A methionine-rich helical surface poses an awkward chemical problem: its side chains are greasy and flexible, and offer few directional bonds to hold a partner in register. The target here, a DUF2059 domain-containing protein from Proteiniphilum sp. X52, presents such a surface, mixed with leucines and scattered polar residues. The binder is a 63-residue minibinder that meets it with two helices.

Target sequence: MIMKKLFLLSILTIAFTASVVAQDKLSDIKHLLELINSEQMSQNMLNAMIPALKQQIASQVKENSAKEKIDKMMDALTNEMMEEVKELTHKLNSVELVNIYDKHFTQEEIKDLIEFYESPTGKKILVKSPEIAQELMNVMMIKYMPEFQMNLNKRFEELKQ

Starting binder: MTPEEKEKEIIRRLRKASRKWVVLAVAAVISGNEVLMALVGYEGYQTFGEFAKELAKVAEEEE

Backbone model:
């Protein structure tokens, strides 16, 4: 009877300790995802695109009243997209990515990632990533996408046959 | 179709395209892949640019 109670207490202590360790790991993962801040990076990507689109539209529309109407519509659409980014990234970062990272990384590896992103180089990568993507997009748009689009259209016409 | 009906249909298609683009943009950002971010950015620029041209054309028809 006494030996059975001690065994049960040992099992409960082990289960409680494992639960506390698991909670610490999940907290570390959430901290890592906050450092990465994919919501802000996604919003920055959207904000970088809008001024270029407005300038392109302005060059194609002569009537000031039509230009103003389109600008207001694009601003409203941008606001809707910003809210959708916020909602989607919140769901992904609070539940889905936490669970995925918990499955694929140990807590020590999560802490290594945190240390990296808190370093000067890690911070720089996060800040520079949208700019690097923008520069690459410009290169692709000017140098490579016209030829790619031409080749794709040719293959599409061949499939109609 | 009237210009107003054309405009509403363009806006409906634009909102549908924007929701799809948001999903792709967030996925690209979460992946940490600048090439994928650039491809999604390029697709957005092309898609929203075409819708803006369609809206401008309808707006000028109302003159």
């Amino acid at each position: 009877m006494i030996m059975k109670k001690l065994f049960l207490l040992s099992i409960l202590t082990i289960a409680f300790t494992a639960s506390v360790v698991a909670q610490d790991k999940l907290s570390d993962i959430k901290h890592l995802l906050e450092l990465i801040n994919s919501e802000q990076m996604s919003q920055n990507m959207l904000n970088a695109m809008i001024p270029a689109l407005k300038q392109q539209i302005a060059s194609q529309v002569k009537e000031n009243s039509a230009k103003e109407k389109i600008d207001k519509m694009m601003d409203a659409l941008t606001n809707e997209m910003m809210e959708e980014v916020k909602e989607l990234t919140h769901k992904l970062n609070s539940v889905e990515l936490v669970n995925i990272y918990d499955k694929h990384f140990t807590q020590e590896e999560i802490k290594d990632l945190i240390e990296f992103y808190e370093s000067p180089t890690g911070k720089k990568i996060l800040v520079k990533s949208p700019e690097i993507a923008q520069e690459l997009m410009n290169v692709m748009m000017i140098k490579y996408m016209p030829e790619f689009q031409m080749n794709l259209n040719k293959r599409f016409e061949e499939l109609k046959q | 179709m009237t210009p107003e009906e054309k405009e509403k249909e363009i806006i409906r298609r634009l909102r549908k395209a924007s929701r799809k683009w948001v999903v792709l943009a967030v996925a690209a950002v979460i992946s940490g892949n600048e090439v994928l971010m650039a491809l999604v950015g390029y697709e957005g620029y092309q898609t929203f640019g075409e819708f803006a041209k369609e809206l401008a054309k309808v707006a000028e028809e109302e003159e």

All structures and binding effects here are computed rather than measured, and they may be mistaken. Each trial applies one or more swaps to the running best, which at first is the starting binder.

## Trial 1: A25L+Y45M

Carrying A25L+Y45M, the binder is predicted to bind better than the starting design. On its first helix, Ala25 touches only target Met45, while leucine also reaches target Ser42. On its second helix, Tyr45 lies against target Ala52 and Met141; methionine keeps Ala52 and trades Met141 for Met49 and Leu53. Binder Trp21 and Val40 lose contact with target Met45.

Both new side chains are nonpolar and can adjust to a greasy surface, which may explain the gain, though their shares cannot be separated. Both swaps are carried forward.

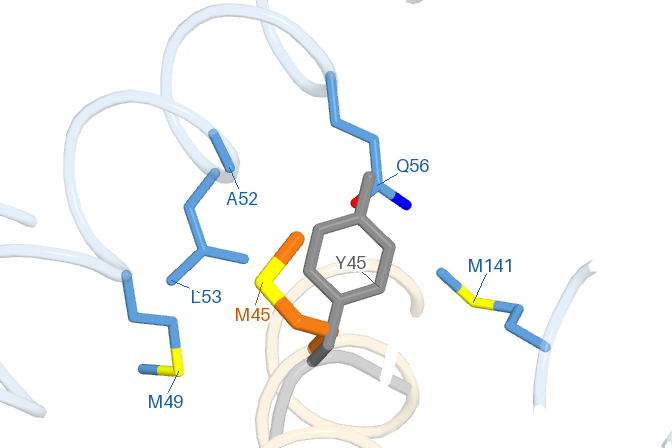
Y45M with target Met49, Ala52, Leu53, Gln56 and Met141, showing the old side chain in gray, the new one in orange and target residues in blue. In every panel, a dashed line is a polar contact in that particular model; the text goes by what most predictions agree on, which may be fewer bonds.

## Trial 2: E7D+G49R

Once E7D+G49R is introduced, the modelled interaction with the target stays about the same. Asp7, on the binder's first helix, keeps the salt bridge that glutamate makes with target Lys69. On the second helix, Arg49 only grazes target Leu53, Gln56 and Gln60, just as glycine does. The charge pair survives and the long arginine finds no real partner, consistent with the flat result. Neither swap is kept.

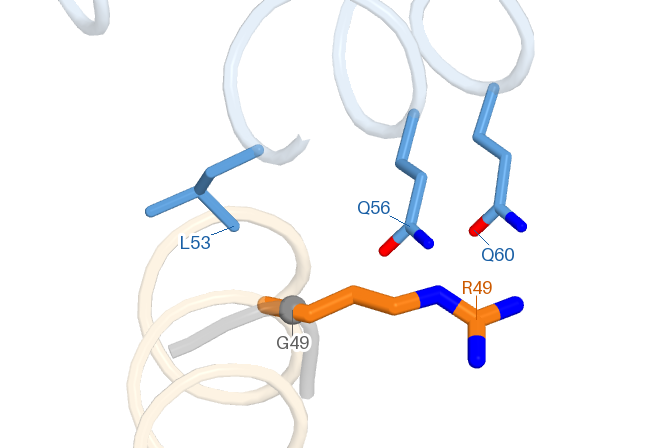
G49R with target Leu53, Gln56 and Gln60.

## Trial 3: G41L

The G41L variant gains predicted affinity. Gly41, on the binder's second helix, has no side chain and scarcely reaches target Met49 and Met137. Leucine settles against both, and against target Met45, Ala133 and Gln134. It probably fills a largely hydrophobic gap between separate stretches of the target chain, and leucine also suits a helix better than glycine does. The swap joins the running best.

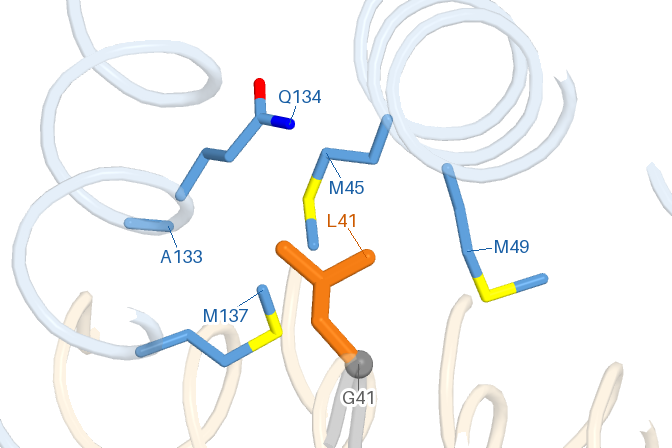
G41L with target Met45, Met49, Ala133, Gln134 and Met137.

## Trial 4: L14A+G49T

With L14A+G49T, predicted target binding is enhanced. Shortening Leu14 on the binder's first helix largely gives up its contact with target Leu77. Thr49, where glycine makes almost no contact, hydrogen-bonds to target Gln56 and rests against Ile57. Nearby, the backbone of binder Met45 gains a hydrogen bond to target Gln56, and binder Ala52 reaches target Ile70, although binder Phe48 loses target Met49.

Threonine's hydroxyl and methyl seem suited to this half-polar patch, where arginine finds little. The smaller residue at 14 might also let the helices settle differently, so neither swap can be credited alone. Both are carried forward.

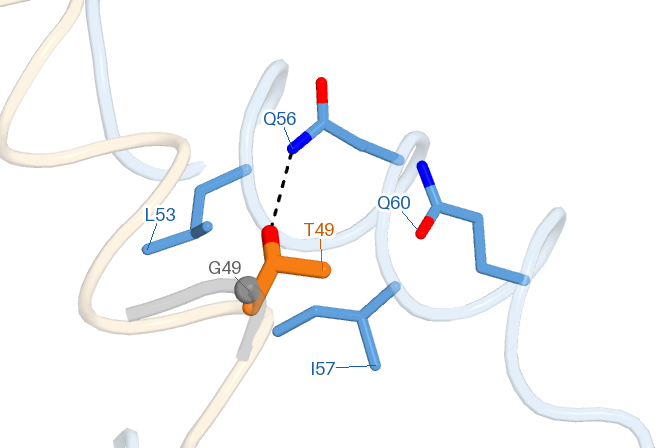
G49T with target Leu53, Gln56, Ile57 and Gln60.

## Trial 5: A56V

In the prediction, the A56V variant looks like a worse binder than the running best. Ala56, late in the binder's second helix, touches Val61 in a target loop, and valine adds target Ile70. However, binder Ala52 loses Ile70, and binder Met45 loses both its packing and its backbone hydrogen bond with target Gln56. The larger side chain may nudge the helix out of place, costing more than it adds. Ala56 stays.

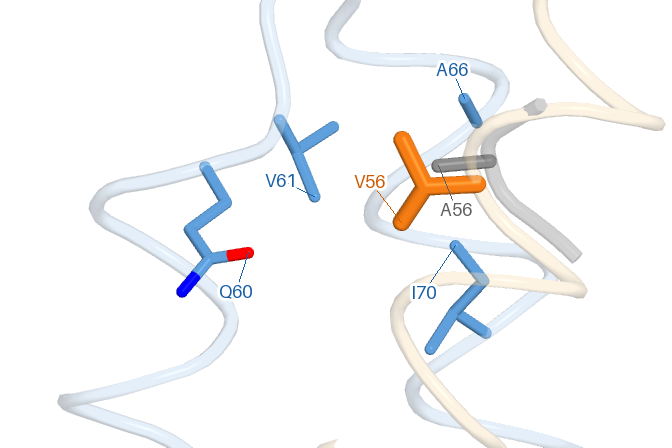
A56V with target Gln60, Val61, Ala66 and Ile70.

## Trial 6: E63Q

Carrying E63Q, the binder is expected to bind much like the running best. Its last residue, Glu63, hydrogen-bonds to target Ser65 but sits near the like charge of the target's own Glu63. Glutamine removes that repulsion and hydrogen-bonds to both residues. The tidier chemistry brings no clear benefit, perhaps because a chain end is mobile and water screens its charge. The swap is not kept.

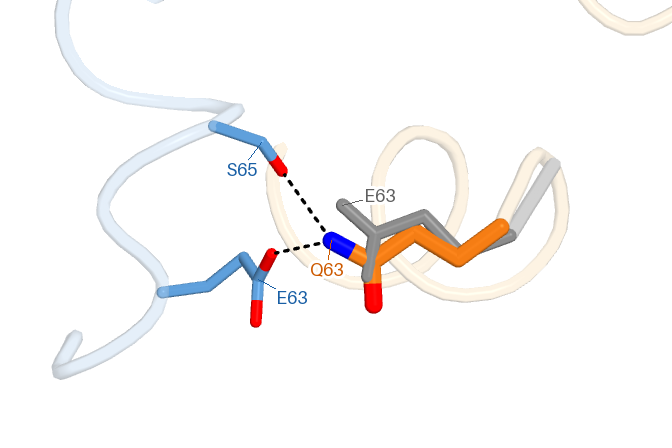
E63Q with target Glu63 and Ser65.

## Trial 7: V26Y

Once V26Y is introduced, the computed interaction weakens. Val26, on the binder's first helix, nestles against target Val85, Leu88 and Thr89. Tyrosine keeps these, extends to target Ser38 and Leu92, and hydrogen-bonds to Thr89 and Asn93.

Its neighbours fare less well: binder Val22 loses target Val85, Leu25 trades target Ser42 for Leu46, and Ile30 loses target Leu92. The ring appears to make its contacts at the expense of the surrounding fit. Val26 stays.

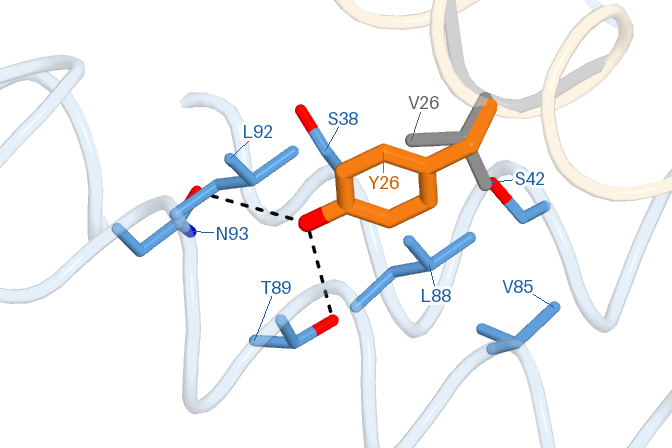
V26Y with target Ser38, Ser42, Val85, Leu88, Thr89, Leu92 and Asn93.

## Trial 8: M37Q+E63Q

The M37Q+E63Q variant roughly keeps its predicted affinity. Met37, early in the binder's second helix, lies against target Met45 and Ala133. Glutamine holds Met45 and replaces the Ala133 contact with a hydrogen bond to target Ser129, while binder Glu34 and Ala38 lose packing on target Ser129 and Ala133, respectively. Gln63 behaves as in trial 6.

Since E63Q alone changes little, the exchange of packing for a hydrogen bond at 37 seems about even. Neither swap is kept.

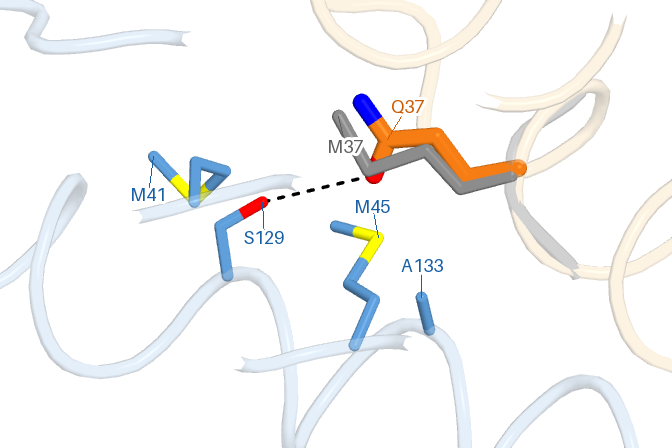
M37Q with target Met41, Met45, Ser129 and Ala133.

## Trial 9: V29W+L41I

With V29W+L41I, modelled target binding is diminished. Val29, near the end of the binder's first helix, sits against target Ser38, Met41 and Ser42. Tryptophan keeps Met41 but leaves the serines, reaching target Met45, Ser129 and Pro130 and hydrogen-bonding to Asn37. Isoleucine at binder position 41 retains target Met49 and Met137 but loses Met45 and Ala133. Binder Leu25 and Val26 also lose target Ser42 and Thr89, respectively.

The indole may be too bulky, isoleucine may branch too close to the backbone to fill leucine's space, or both. The pair is dropped.

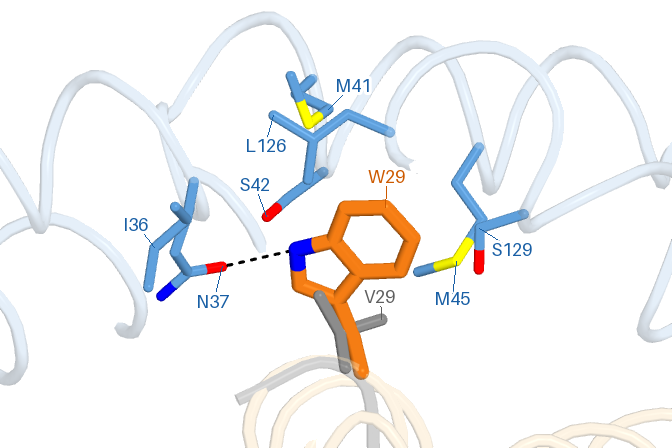
V29W with target Ile36, Asn37, Met41, Ser42, Met45, Leu126 and Ser129.

## Trial 10: E34N

By prediction, the E34N variant looks like neither a better nor a worse binder than the running best. Glu34, at the start of the binder's second helix, hydrogen-bonds to target Ser129 and leans on it and Ile132. The shorter, neutral asparagine keeps only Ile132, while binder Met37 picks up contact with Ser129. This suggests that the hydrogen bond contributes little. Glu34 stays.

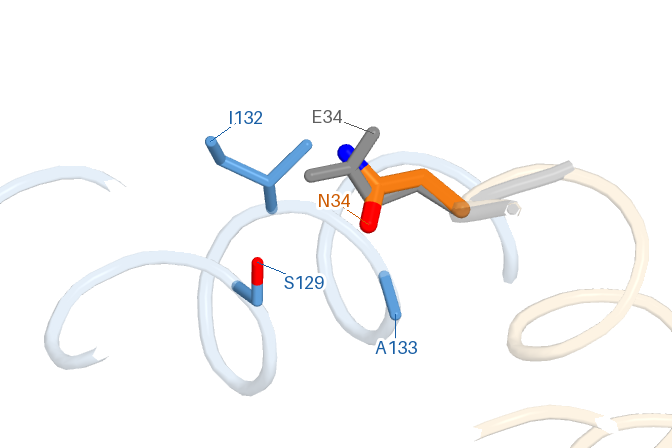
E34N with target Ser129, Ile132 and Ala133.

## Trial 11: E7Q+V26T

Carrying E7Q+V26T, the binder is predicted to bind far worse than the running best. Gln7 still touches target Lys69, but a neutral hydrogen bond replaces the salt bridge. Thr26 keeps target Leu88 and loses Val85 and Thr89, and binder Leu25 again shifts from target Ser42 to Leu46.

Threonine is close to valine in shape, but it puts a hydroxyl into a mostly nonpolar site, where shedding water is likely to be costly. That cost and the lost charge pair may both contribute to the large drop. Neither swap is kept.

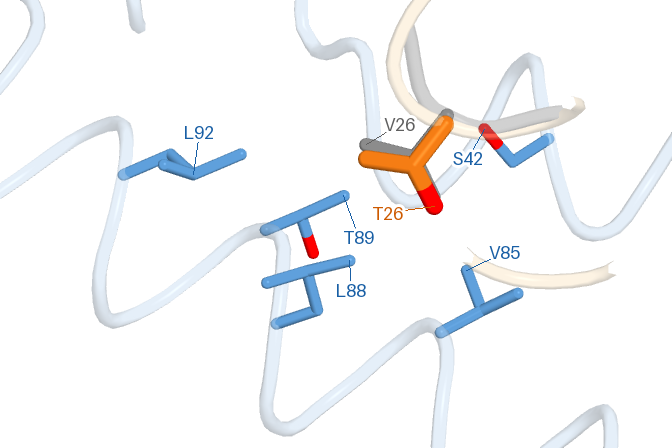
V26T with target Ser42, Val85, Leu88, Thr89 and Leu92.

## Trial 12: E63D

Once E63D is introduced, the predicted interaction persists essentially unaltered. Aspartate at the binder's tip remains near the negative charge of target Glu63 and loses glutamate's hydrogen bond to target Ser65. Together with the glutamine result, this suggests that neither the repulsion nor the hydrogen bond matters much. The swap is set aside.

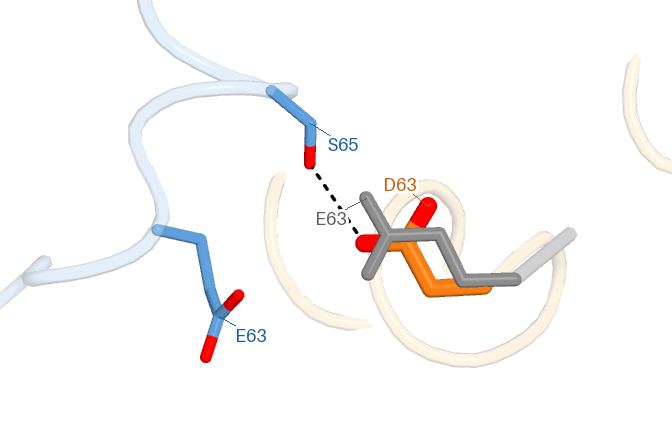
E63D with target Glu63 and Ser65.

## Trial 13: F48L+L55A

The F48L+L55A variant loses predicted affinity. Both swaps shrink side chains on the binder's second helix. Phe48 spans target Leu53, Met74, Leu77 and Met81, whereas leucine reaches only Leu53 and Met81. Leu55 covers target Lys69, Ile70 and Met73, whereas alanine keeps only Met73. The backbone hydrogen bond from binder Met45 to target Gln56 also disappears.

Less buried nonpolar surface is the likely cause, though the loss cannot be divided between the two sites. Phe48 and Leu55 stay.

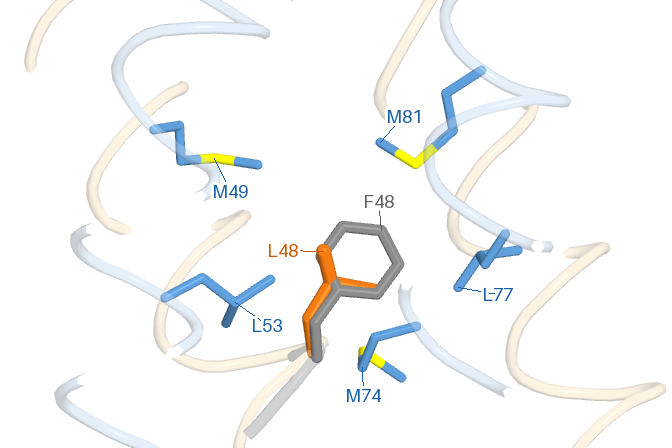
F48L with target Met49, Leu53, Met74, Leu77 and Met81.

## Trial 14: E34M

With E34M, computed target binding is largely preserved. Methionine lies against target Ser129 and Ile132 as the binder's glutamate does, but without the hydrogen bond. A greasy side chain does about as well here as a charged or neutral polar one, as might be expected at the rim of an interface. The running best is unchanged.

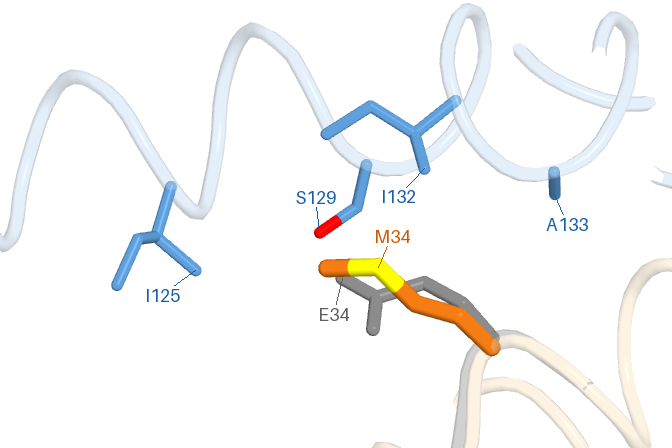
E34M with target Ile125, Ser129, Ile132 and Ala133.

## Trial 15: L41A+A56L

As modelled, the L41A+A56L variant looks like a worse binder than the running best. Alanine at binder position 41 only brushes target Met45, Met49 and Met137, reopening the space that leucine fills. Leu56 adds target Ile70 to its Val61 contact, but as with valine, binder Ala52 loses Ile70 and binder Met45 loses its backbone hydrogen bond to target Gln56. Trials 3 and 5 suggest that either swap could hurt. Both are dropped.

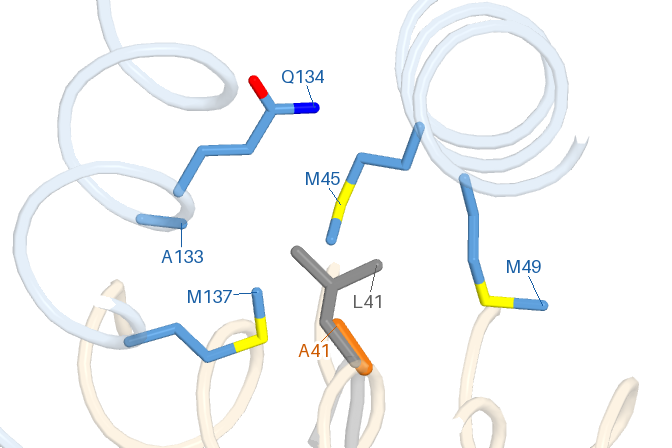
L41A with target Met45, Met49, Ala133, Gln134 and Met137.

## Trial 16: E34D

Carrying E34D, the binder is expected to bind about as well as the running best. Aspartate keeps the charge but loses the hydrogen bond to target Ser129, and hardly reaches Ser129, Ile132 or Leu136. Binder Val35 and Ala38 also lose target Leu136 and Ala133, respectively. The small effect again suggests a forgiving edge of the interface, and Glu34 stays.

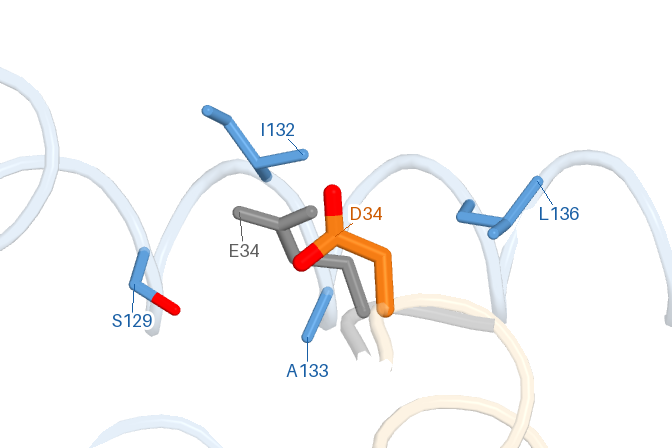
E34D with target Ser129, Ile132, Ala133 and Leu136.

## What the target wants

The best design overall comes from trial 4 and carries L14A+A25L+G41L+Y45M+G49T. It is predicted to bind far better than the starting binder, with a confidently modelled interface.

Final binder: MTPEEKEKEIIRRARKASRKWVVLLVAAVISGNEVLMALVLYEGMQTFTEFAKELAKVAEEEE

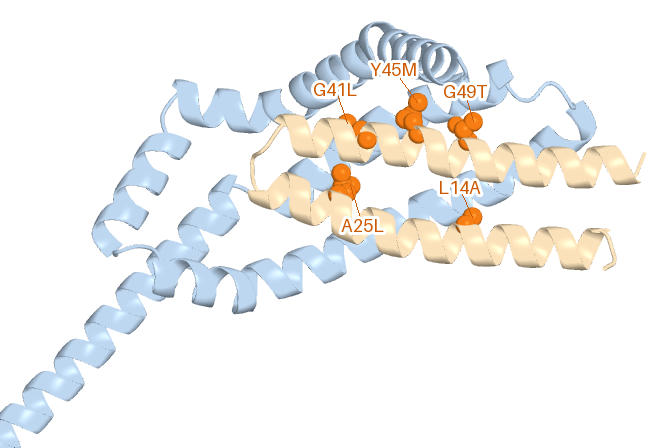
The whole final complex, with the target in pale blue, the binder in pale orange and the side chains that differ from the start as orange spheres.

The predictions favor well-fitted nonpolar side chains along both binder helices. The clearest case is leucine at 41, among target Met45, Met49, Ala133 and Met137. Binder Leu25 and Met45 flank it, and the larger Phe48 and Leu55 cover the target's face around Ile70, Met73, Leu77 and Met81, although each of these is supported only by paired swaps. Binder Trp21, Val22, Ile30 and Tyr42 extend the modelled packing but are untested.

Other sites appear to need compact residues: valine at binder position 26, alanine at 56 and possibly valine at 29. Among polar contacts, the predictions tentatively favor threonine at 49 beside target Gln56, seen only together with Ala14, and an acid at 7 facing target Lys69. Binder positions 34 and 63 tolerate every replacement tried, and 37 seems to accept glutamine.

The predictions argue against added bulk at 26 or 56 and, less directly, against a hydroxyl in place of a methyl at 26 or trimming the hydrophobic core. A swap that adds contacts of its own can still lower predicted affinity when its neighbours lose theirs.